Biochemist: What surface does this nanobody cover? The target is a nitrile hydratase beta subunit domain-containing protein from Pseudomonadota.

Target: MTAFAPGDNVLVRDDWPETGGAVHIRTPHYVRGMQGEIRAYLGRFPNPEDLAFARPAPELELYHVAFPLQAIWPEGRGDDEILIEIYETWLARP

Starting nanobody: QVQLVESGGGLVQAGGSLRLSCAVSGRGFIVVEMGWFRQAPGKEREFVATIIWGTGRELYADSVKGRFTISRDTAKNMVFLQMNSLKIEDTALYYCAVLVLTRRGSGYYPDEEAYWGQGTQVTVSS

Modelled complex:
């Protein structure tokens, strides 16, 4: 049973561990704090935050999440979307 | 296709200032974020500062807050780093990085990796 399903609204954590030291975070800065929509479940993969430092890396669910392009780039067309892979630990229900 | 050119590095005494510049050229992509990283010999590359292109939100490593300022010129696709109150430990090769989106079919997707410049050396002497 997956944490999220296609069509679910999700909120990207508004958290910035990079400012405090060496970390490896794959979640793009420009979508943090935004609401998006789950489009697809992509599978389970070792947590890259742990792999980058050779730690035991639990597998996490990975999702394609859609965001309106205009949320990032106001000159975009109103129906254009951005598709981003985001791990479950960076996603919450709104 | 995405190309980055840094400039502005040099030798400066502690307490001094430098301004780095980086220009992005190329076609077929949308810039969403530009930033600066640095790497001293024998150390891992570390984050310095970044600016989110659409909103102008600035983020800084704790080690540079209050001393460094990132800024952008969206018309020229340039990012700048004003470095004040420089310390010996700021000595490093400074890299500009850009994150882009590319259209694929009906959607925009981030390229999997950032694009990086060749770096510009900053050396702070006592």
């Amino acid at each position: 049973m997956t944490a999220f399903a296609p069509g679910d609204n999700v909120l990207v954590r508004d958290d910035w561990p990079e400012t405090g030291g060496a970390v490896h975070i794959r979640t793009p800065h420009y979508v943090r704090g935004m609401q998006g929509e789950i489009r697809a479940y992509l599978g389970r993969f070792p947590n890259p935050e742990d792999l980058a430092f050779a730690r035991p890396a639990p597998e996490l669910e990975l999702y394609h999440v859609a965001f309106p392009l205009q949320a990032i780039w106001p000159e975009g067309r109103g129906d254009d979307e951005i598709l981003i892979e985001i791990y479950e630990t960076w996603l919450a229900r709104p | 296709q995405v190309q980055l050119v840094e400039s502005g590095g040099g030798l400066v005494q502690a307490g001094g200032s430098l301004r780095l510049s980086c220009a992005v050229s190329g076609r077929g992509f949308i810039v969403v974020e530009m930033g600066w990283f640095r790497q001293a010999p024998g150390k891992e590359r570390e984050f310095v500062a970044t600016i989110i292109w659409g909103t102008g939100r600035e983020l800084y490593a704790d080690s540079v807050k209050g001393r460094f300022t990132i800024s952008r010129d969206t018309a020229k696709n340039m990012v700048f780093l004003q470095m004040n109150s420089l310390k010996i430990e700021d000595t490093a090769l400074y890299y500009c990085a850009v994150l882009v989106l590319t259209r694929r079919g009906s959607g925009y997707y981030p390229d999997e990796e950032a694009y990086w410049g060749q770096g510009t050396q900053v050396t702070v002497s006592s």

Structural biologist: It covers the target's helical His29 and Tyr30, nearby Trp16, a hydrophobic patch around Ile72, and the strand from Glu81 to Ile84. Numbering is sequential along each chain, without antibody conventions. Every structure and binding outcome here is computed, not measured.

Biochemist: The binder's CDR2 residue Ile52 rests against target His29 and Tyr30. What's the likely effect of Ile52Val?

Structural biologist: Likely a gain in binding, making this the incumbent, our best so far. Valine keeps Tyr30, while the His29 contact and binder Arg57's salt bridge to target Asp14 lapse. The contacts don't explain the gain.

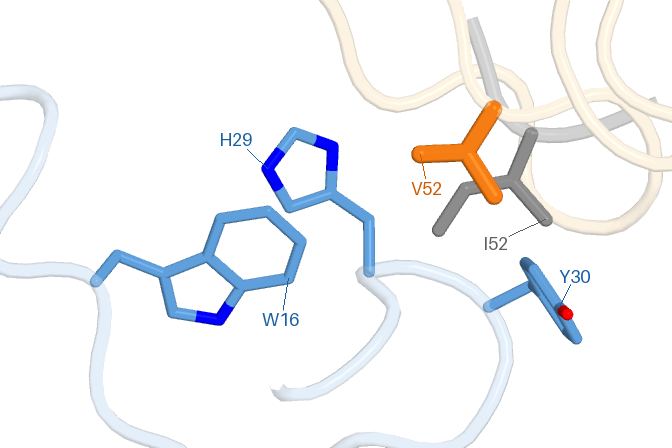
Ile52Val near Trp16, His29 and Tyr30, with the old side chain gray, the new orange and target residues blue. Here and below, any dashes link polar atoms that lie close in one sampled model; only those that persist from model to model count as bonds in the text.

Biochemist: In CDR3, Gly107 grazes target Glu81 and Leu83. Would Gly107Thr hold more firmly?

Structural biologist: Yes, more firmly by prediction, so it stays. Threonine meets Leu83, and binder Ser106 gains a backbone hydrogen bond with Glu81. A branched residue may favor the extended shape needed for strand pairing.

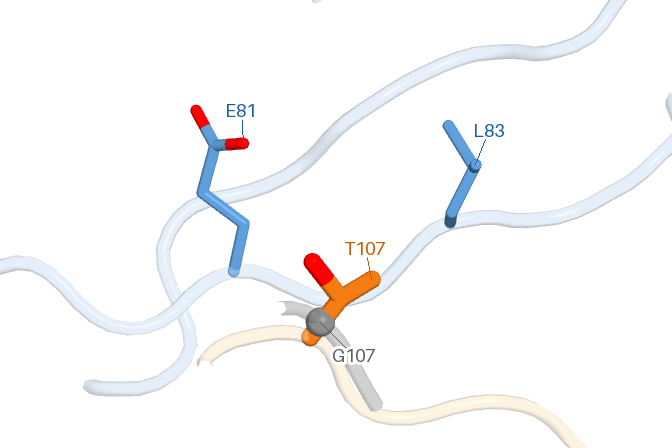
Gly107Thr beside target Glu81 and Leu83.

Biochemist: CDR2's Arg57 lies against target Trp16. How would you describe the impact of Arg57Asp?

Structural biologist: Strongly negative, most likely. Aspartate hardly reaches Trp16. A short acid is probably a poor substitute for a long cation against an aromatic ring.

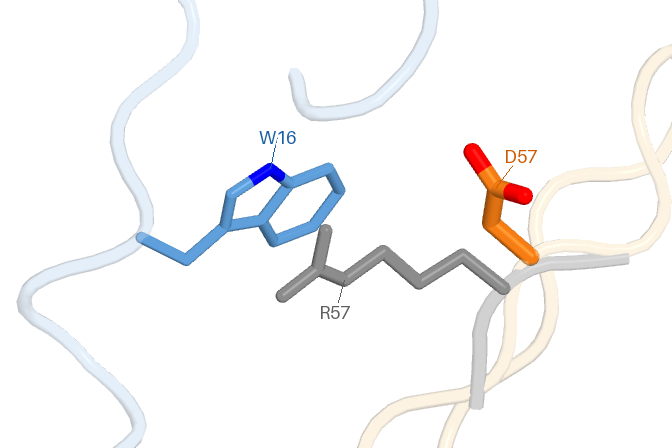
Arg57Asp beside target Trp16.

Biochemist: Is binding diminished with Glu33Lys, Leu101Phe, Ser106Asn and Pro110Val? CDR1's Glu33 hydrogen-bonds to target His29. In CDR3, Leu101 touches Tyr30 and Ile82, Ser106 pairs with Glu81, and Pro110 brushes Tyr30, Leu83 and Ile84.

Structural biologist: Yes, diminished in the prediction. The pose shifts: Lys33 reaches the backbone of target Ile25 and Thr27, and Phe101 reaches Ile72 and Trp73. Losing the Trp16 contacts and position 106's pairing may outweigh that, though no single edit can be blamed.

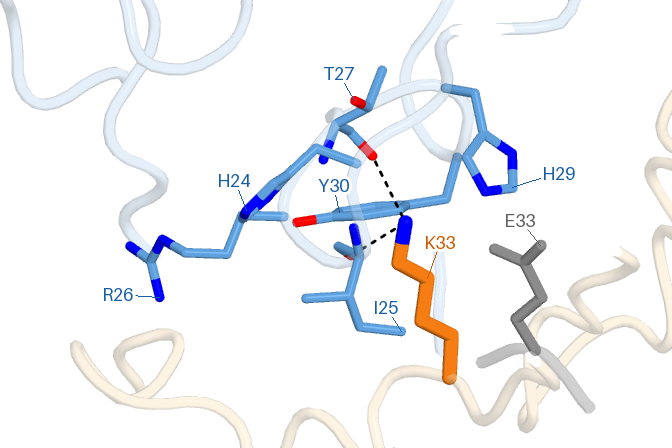
Glu33Lys among target Ile25, Thr27, His29 and Tyr30.

Biochemist: Say whether Gly54Asn, Arg104Tyr, Tyr108Trp and Asp111Ala together raise binding. Only CDR3's Tyr108 has steady contacts, touching target Leu69, Asp80 and Ile82 and pairing with the backbone of Glu81 and Leu83.

Structural biologist: They are predicted to, and all four carry forward. Trp108 keeps those contacts and adds a hydrogen bond to Asp80. Asn54, in CDR2, bonds to Tyr30's backbone and touches Ile72. Either could help, but neither is tested alone here. Tyr104 and Ala111 make no lasting contact.

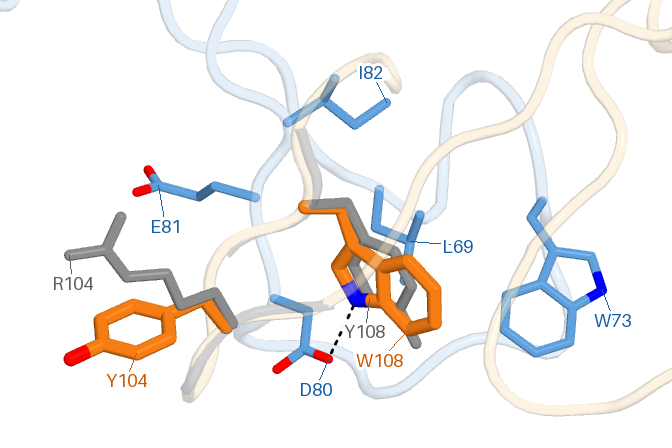
Tyr108Trp and Arg104Tyr with target Leu69, Trp73, Asp80, Glu81 and Ile82.

Biochemist: Which way does binding move with Asn54Tyr, Leu59Phe, Thr107Ile and Tyr109Asn? Asn54 has those new contacts, CDR2's Leu59 touches target Trp16, and Thr107 and Tyr109 touch Leu83.

Structural biologist: Downward, as modelled. Tyr54 spreads over Ile72, Trp73 and Pro74 without the Tyr30 bond, while Phe59 and Ile107 keep their partners. Asn109 trades packing on Leu83 for a bond to its backbone, perhaps a poor exchange, but the edits can't be separated.

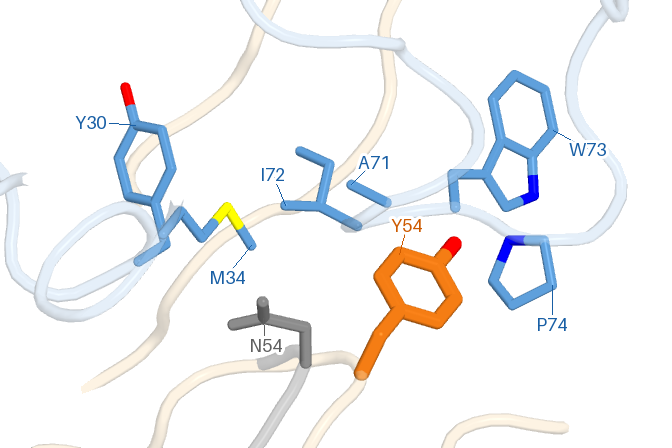
Asn54Tyr near target Tyr30, Ile72, Trp73 and Pro74.

Biochemist: Ser106 meets target Glu81 backbone to backbone. What should we expect from Ser106Leu?

Structural biologist: Likely a loss in binding. The backbone bond survives, so the contacts leave the cause open.

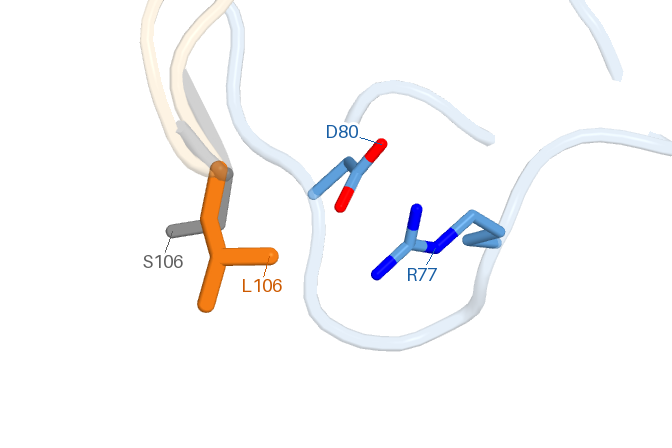
Ser106Leu near target Arg77 and Asp80.

Biochemist: Would Val31Ile, Trp53Val and Leu99Lys, one in each CDR, tighten the grip? None of the old residues steadily touches the target.

Structural biologist: Yes, the model has it gripping more firmly, and this becomes the incumbent. The replacements make no steady contact either, but binder Asn54 now also leans on target Tyr30. The benefit may come indirectly, through loop shape.

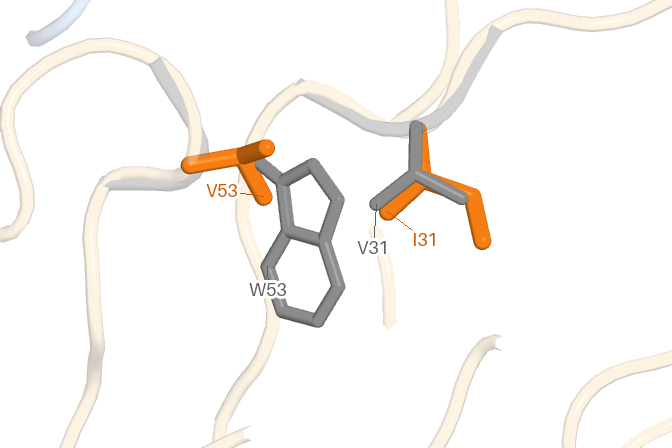
Val31Ile and Trp53Val, with no target residue close enough to draw.

Biochemist: Glu33 touches and hydrogen-bonds to target His29. What is the impact of Glu33Ile?

Structural biologist: Negative, most likely. Isoleucine contacts His29 and Tyr30 but cannot make that bond, suggesting the histidine prefers a polar partner.

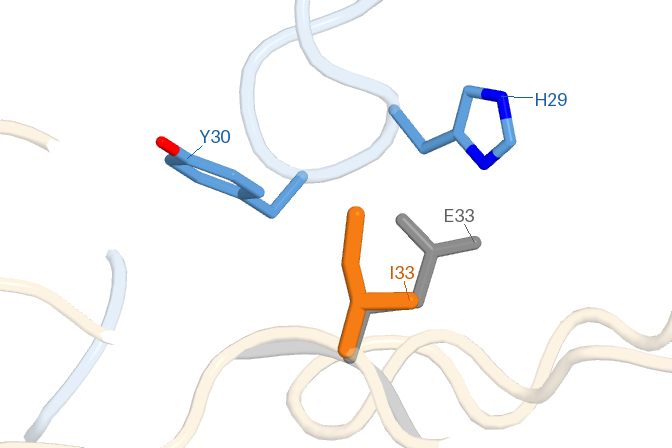
Glu33Ile beside target His29 and Tyr30.

Biochemist: Pro110 sits against target Ile84. Does Pro110Leu diminish binding?

Structural biologist: Yes, sharply, according to the prediction. No reliable binding arrangement emerges, so there are no contacts to interpret. Proline's rigidity may hold CDR3 in shape.

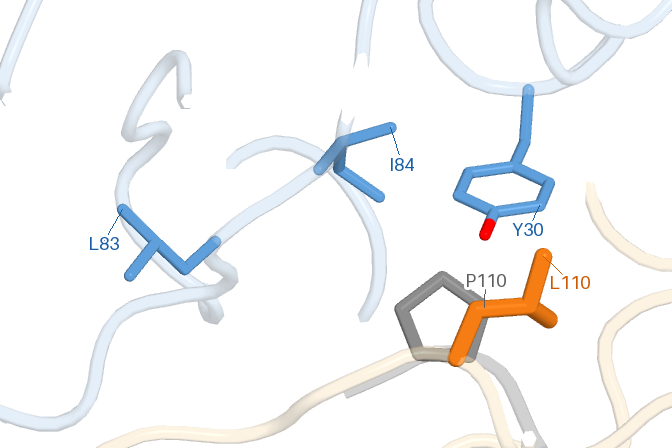
Pro110Leu with target Tyr30, Leu83 and Ile84.

Biochemist: Do Val32Leu, Asn54Ser and Tyr109Arg raise binding? CDR1's Val32 touches target Tyr30, Asn54 meets Tyr30 and Ile72, and Tyr109 covers Leu83.

Structural biologist: They don't; they lower predicted binding greatly. Leu32 and Arg109 keep their partners, but Ser54 retains only Ile72, and binder Leu101 loses Tyr30. Disturbed packing around that ring may contribute, with no one edit singled out.

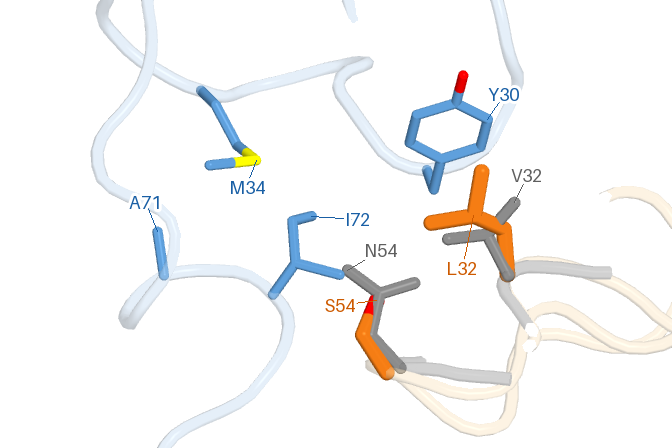
Asn54Ser and Val32Leu near target Tyr30, Met34, Ala71 and Ile72.

Biochemist: Thr107 touches target Leu83. Which direction does binding take with Thr107Ile alone?

Structural biologist: No real change is predicted, so threonine stays. Isoleucine touches Leu83 too, suggesting that the branched shape matters more than the hydroxyl.

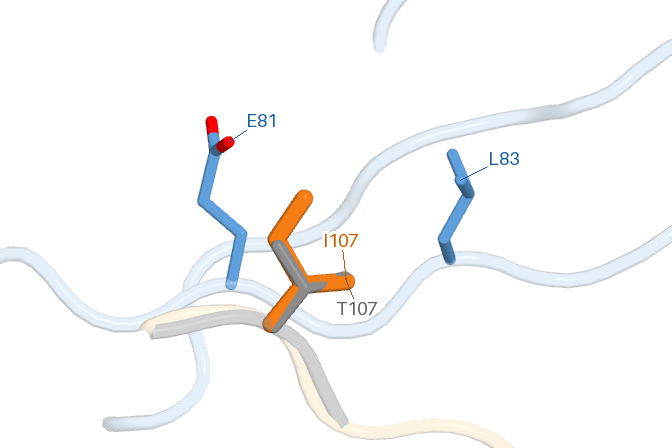
Thr107Ile beside target Glu81 and Leu83.

Biochemist: What's the likely effect of Glu33Trp, Leu101Thr, Ser106Trp and Trp108Gln? The old residues engage, respectively, target His29, the Tyr30 and Ile82 pair, Glu81, and the stretch from Asp80 to Leu83 plus Leu69.

Structural biologist: Likely a large loss in binding, and the model cannot place the nanobody with confidence. Removing an acid and two hydrophobic side chains together may be too much, but their shares are unknown.

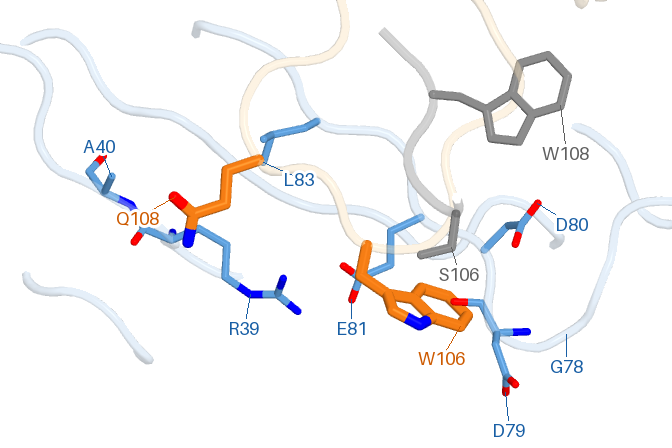
Trp108Gln and Ser106Trp, laid onto the incumbent's pose, near target Asp79, Asp80, Glu81 and Leu83.

Biochemist: Leu59, Thr107 and Pro110 touch target Trp16, Leu83 and Ile84, respectively. Would Leu59Ile, Thr107Ser and Pro110Asp hold more firmly?

Structural biologist: No, far less firmly by prediction. Ile59 adds His29, but Ser107 only skims the strand, and Asp110 leaves Ile84 to hydrogen-bond with Tyr30. Reduced hydrophobic coverage of the strand is a plausible cause.

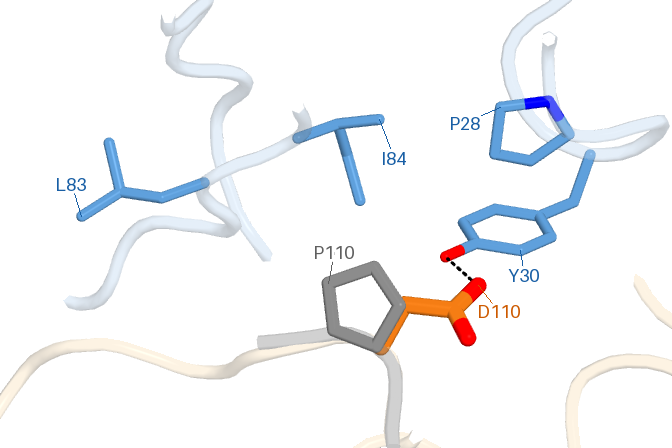
Pro110Asp near target Pro28, Tyr30, Leu83 and Ile84.

Biochemist: Asn54 bonds to target Tyr30's backbone and touches Tyr30 and Ile72. How would you rate Asn54His?

Structural biologist: Its impact is negligible, most likely, and the incumbent stands. Histidine reproduces those contacts, which may be why.

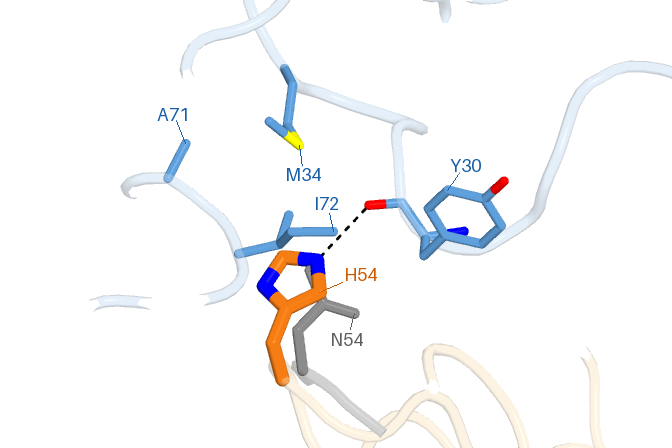
Asn54His among target Tyr30, Met34, Ala71 and Ile72.

Biochemist: Is binding diminished with Ile31Pro, Asn54Gly, Trp108Tyr and Ala111Asp? Ile31 and Ala111 lack steady contacts, while Asn54 and Trp108 bond to target Tyr30 and Asp80, respectively.

Structural biologist: Yes, it is expected to weaken. Pro31 picks up Trp73, but Gly54 scarcely meets Ile72, and Tyr108 lacks the Asp80 bond. Three of these edits restore starting residues, supporting the earlier replacements as a group.

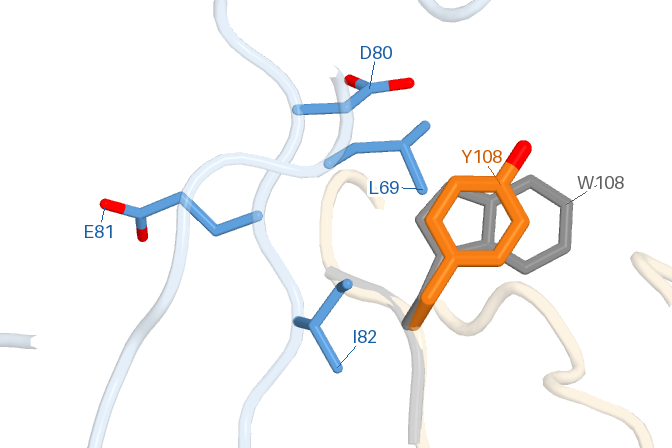
Trp108Tyr with target Leu69, Asp80, Glu81 and Ile82.

Biochemist: Ser106 still pairs with target Glu81. Say whether Ser106Phe raises binding.

Structural biologist: It doesn't; predicted binding is flat, and serine stays. The backbone bond persists. Since phenylalanine is tolerated, bulk alone can't explain leucine's result.

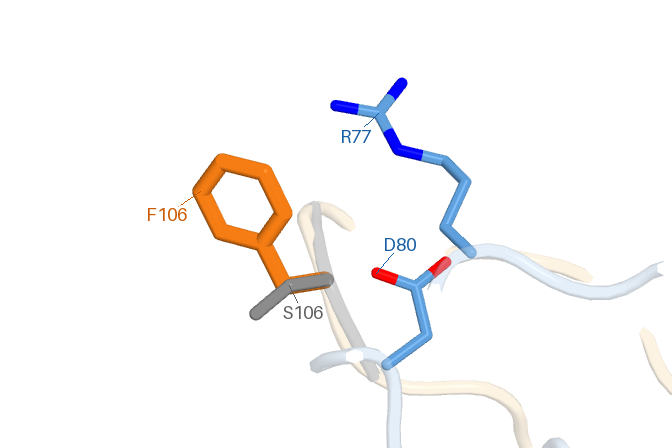
Ser106Phe near target Arg77 and Asp80.

Biochemist: And the direction for Asn54Ala, given asparagine's bond to target Tyr30 and its packing there and on Ile72?

Structural biologist: No directional change is predicted, so asparagine remains. Alanine keeps only Ile72, which suggests the Tyr30 hydrogen bond is dispensable.

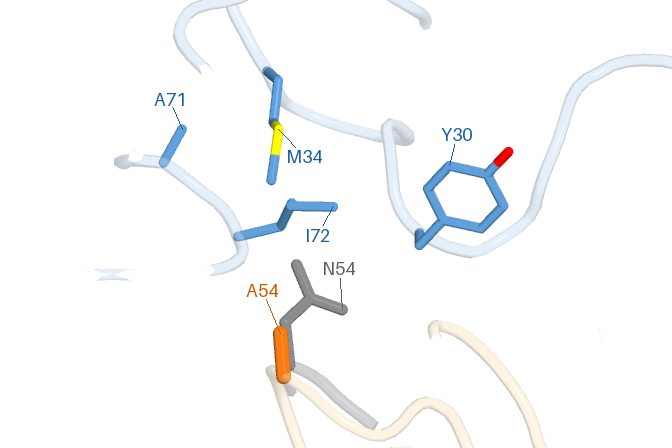
Asn54Ala among target Tyr30, Met34, Ala71 and Ile72.

Biochemist: Which design comes out best overall?

Structural biologist: The incumbent carrying Val31Ile, Ile52Val, Trp53Val, Gly54Asn, Leu99Lys, Arg104Tyr, Gly107Thr, Tyr108Trp and Asp111Ala. It is predicted to bind far better than the start, with a confidently modelled interface.

Final nanobody: QVQLVESGGGLVQAGGSLRLSCAVSGRGFIIVEMGWFRQAPGKEREFVATIVVNTGRELYADSVKGRFTISRDTAKNMVFLQMNSLKIEDTALYYCAVKVLTRYGSTWYPAEEAYWGQGTQVTVSS

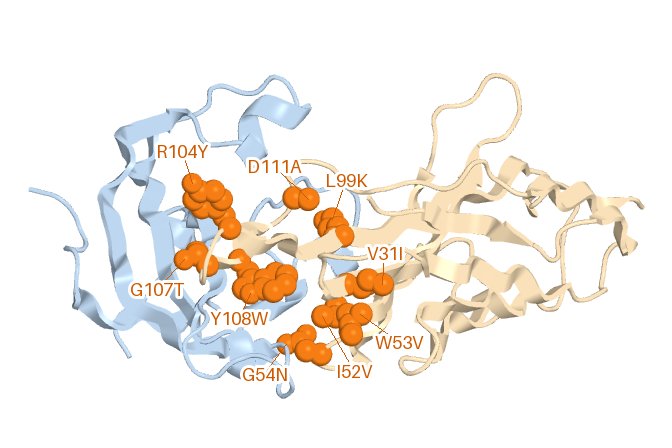
The final complex, with the target pale blue, the binder pale orange and changed side chains as orange spheres.

Biochemist: So what does this target want from a binder?

Structural biologist: The predictions favor a CDR3 that pairs with the backbone of target Glu81 and Leu83 and covers the adjoining hydrophobic side chains. That means threonine or isoleucine at binder position 107 and proline at 110. Trp108 and Tyr109 belong to the best design too, though their support comes only from combined edits.

Elsewhere, the predictions favor Glu33 facing target His29, Arg57 against Trp16, and the compact Val52, which joins binder Val32 and Leu101 around Tyr30. Position 54 accepts asparagine, histidine or alanine, all touching Ile72, and 106 accepts serine or phenylalanine.

They argue against aspartate at 57, isoleucine at 33, and leucine at 106 or 110. Extra contacts alone are a poor guide, since several variants add them and still lose predicted binding.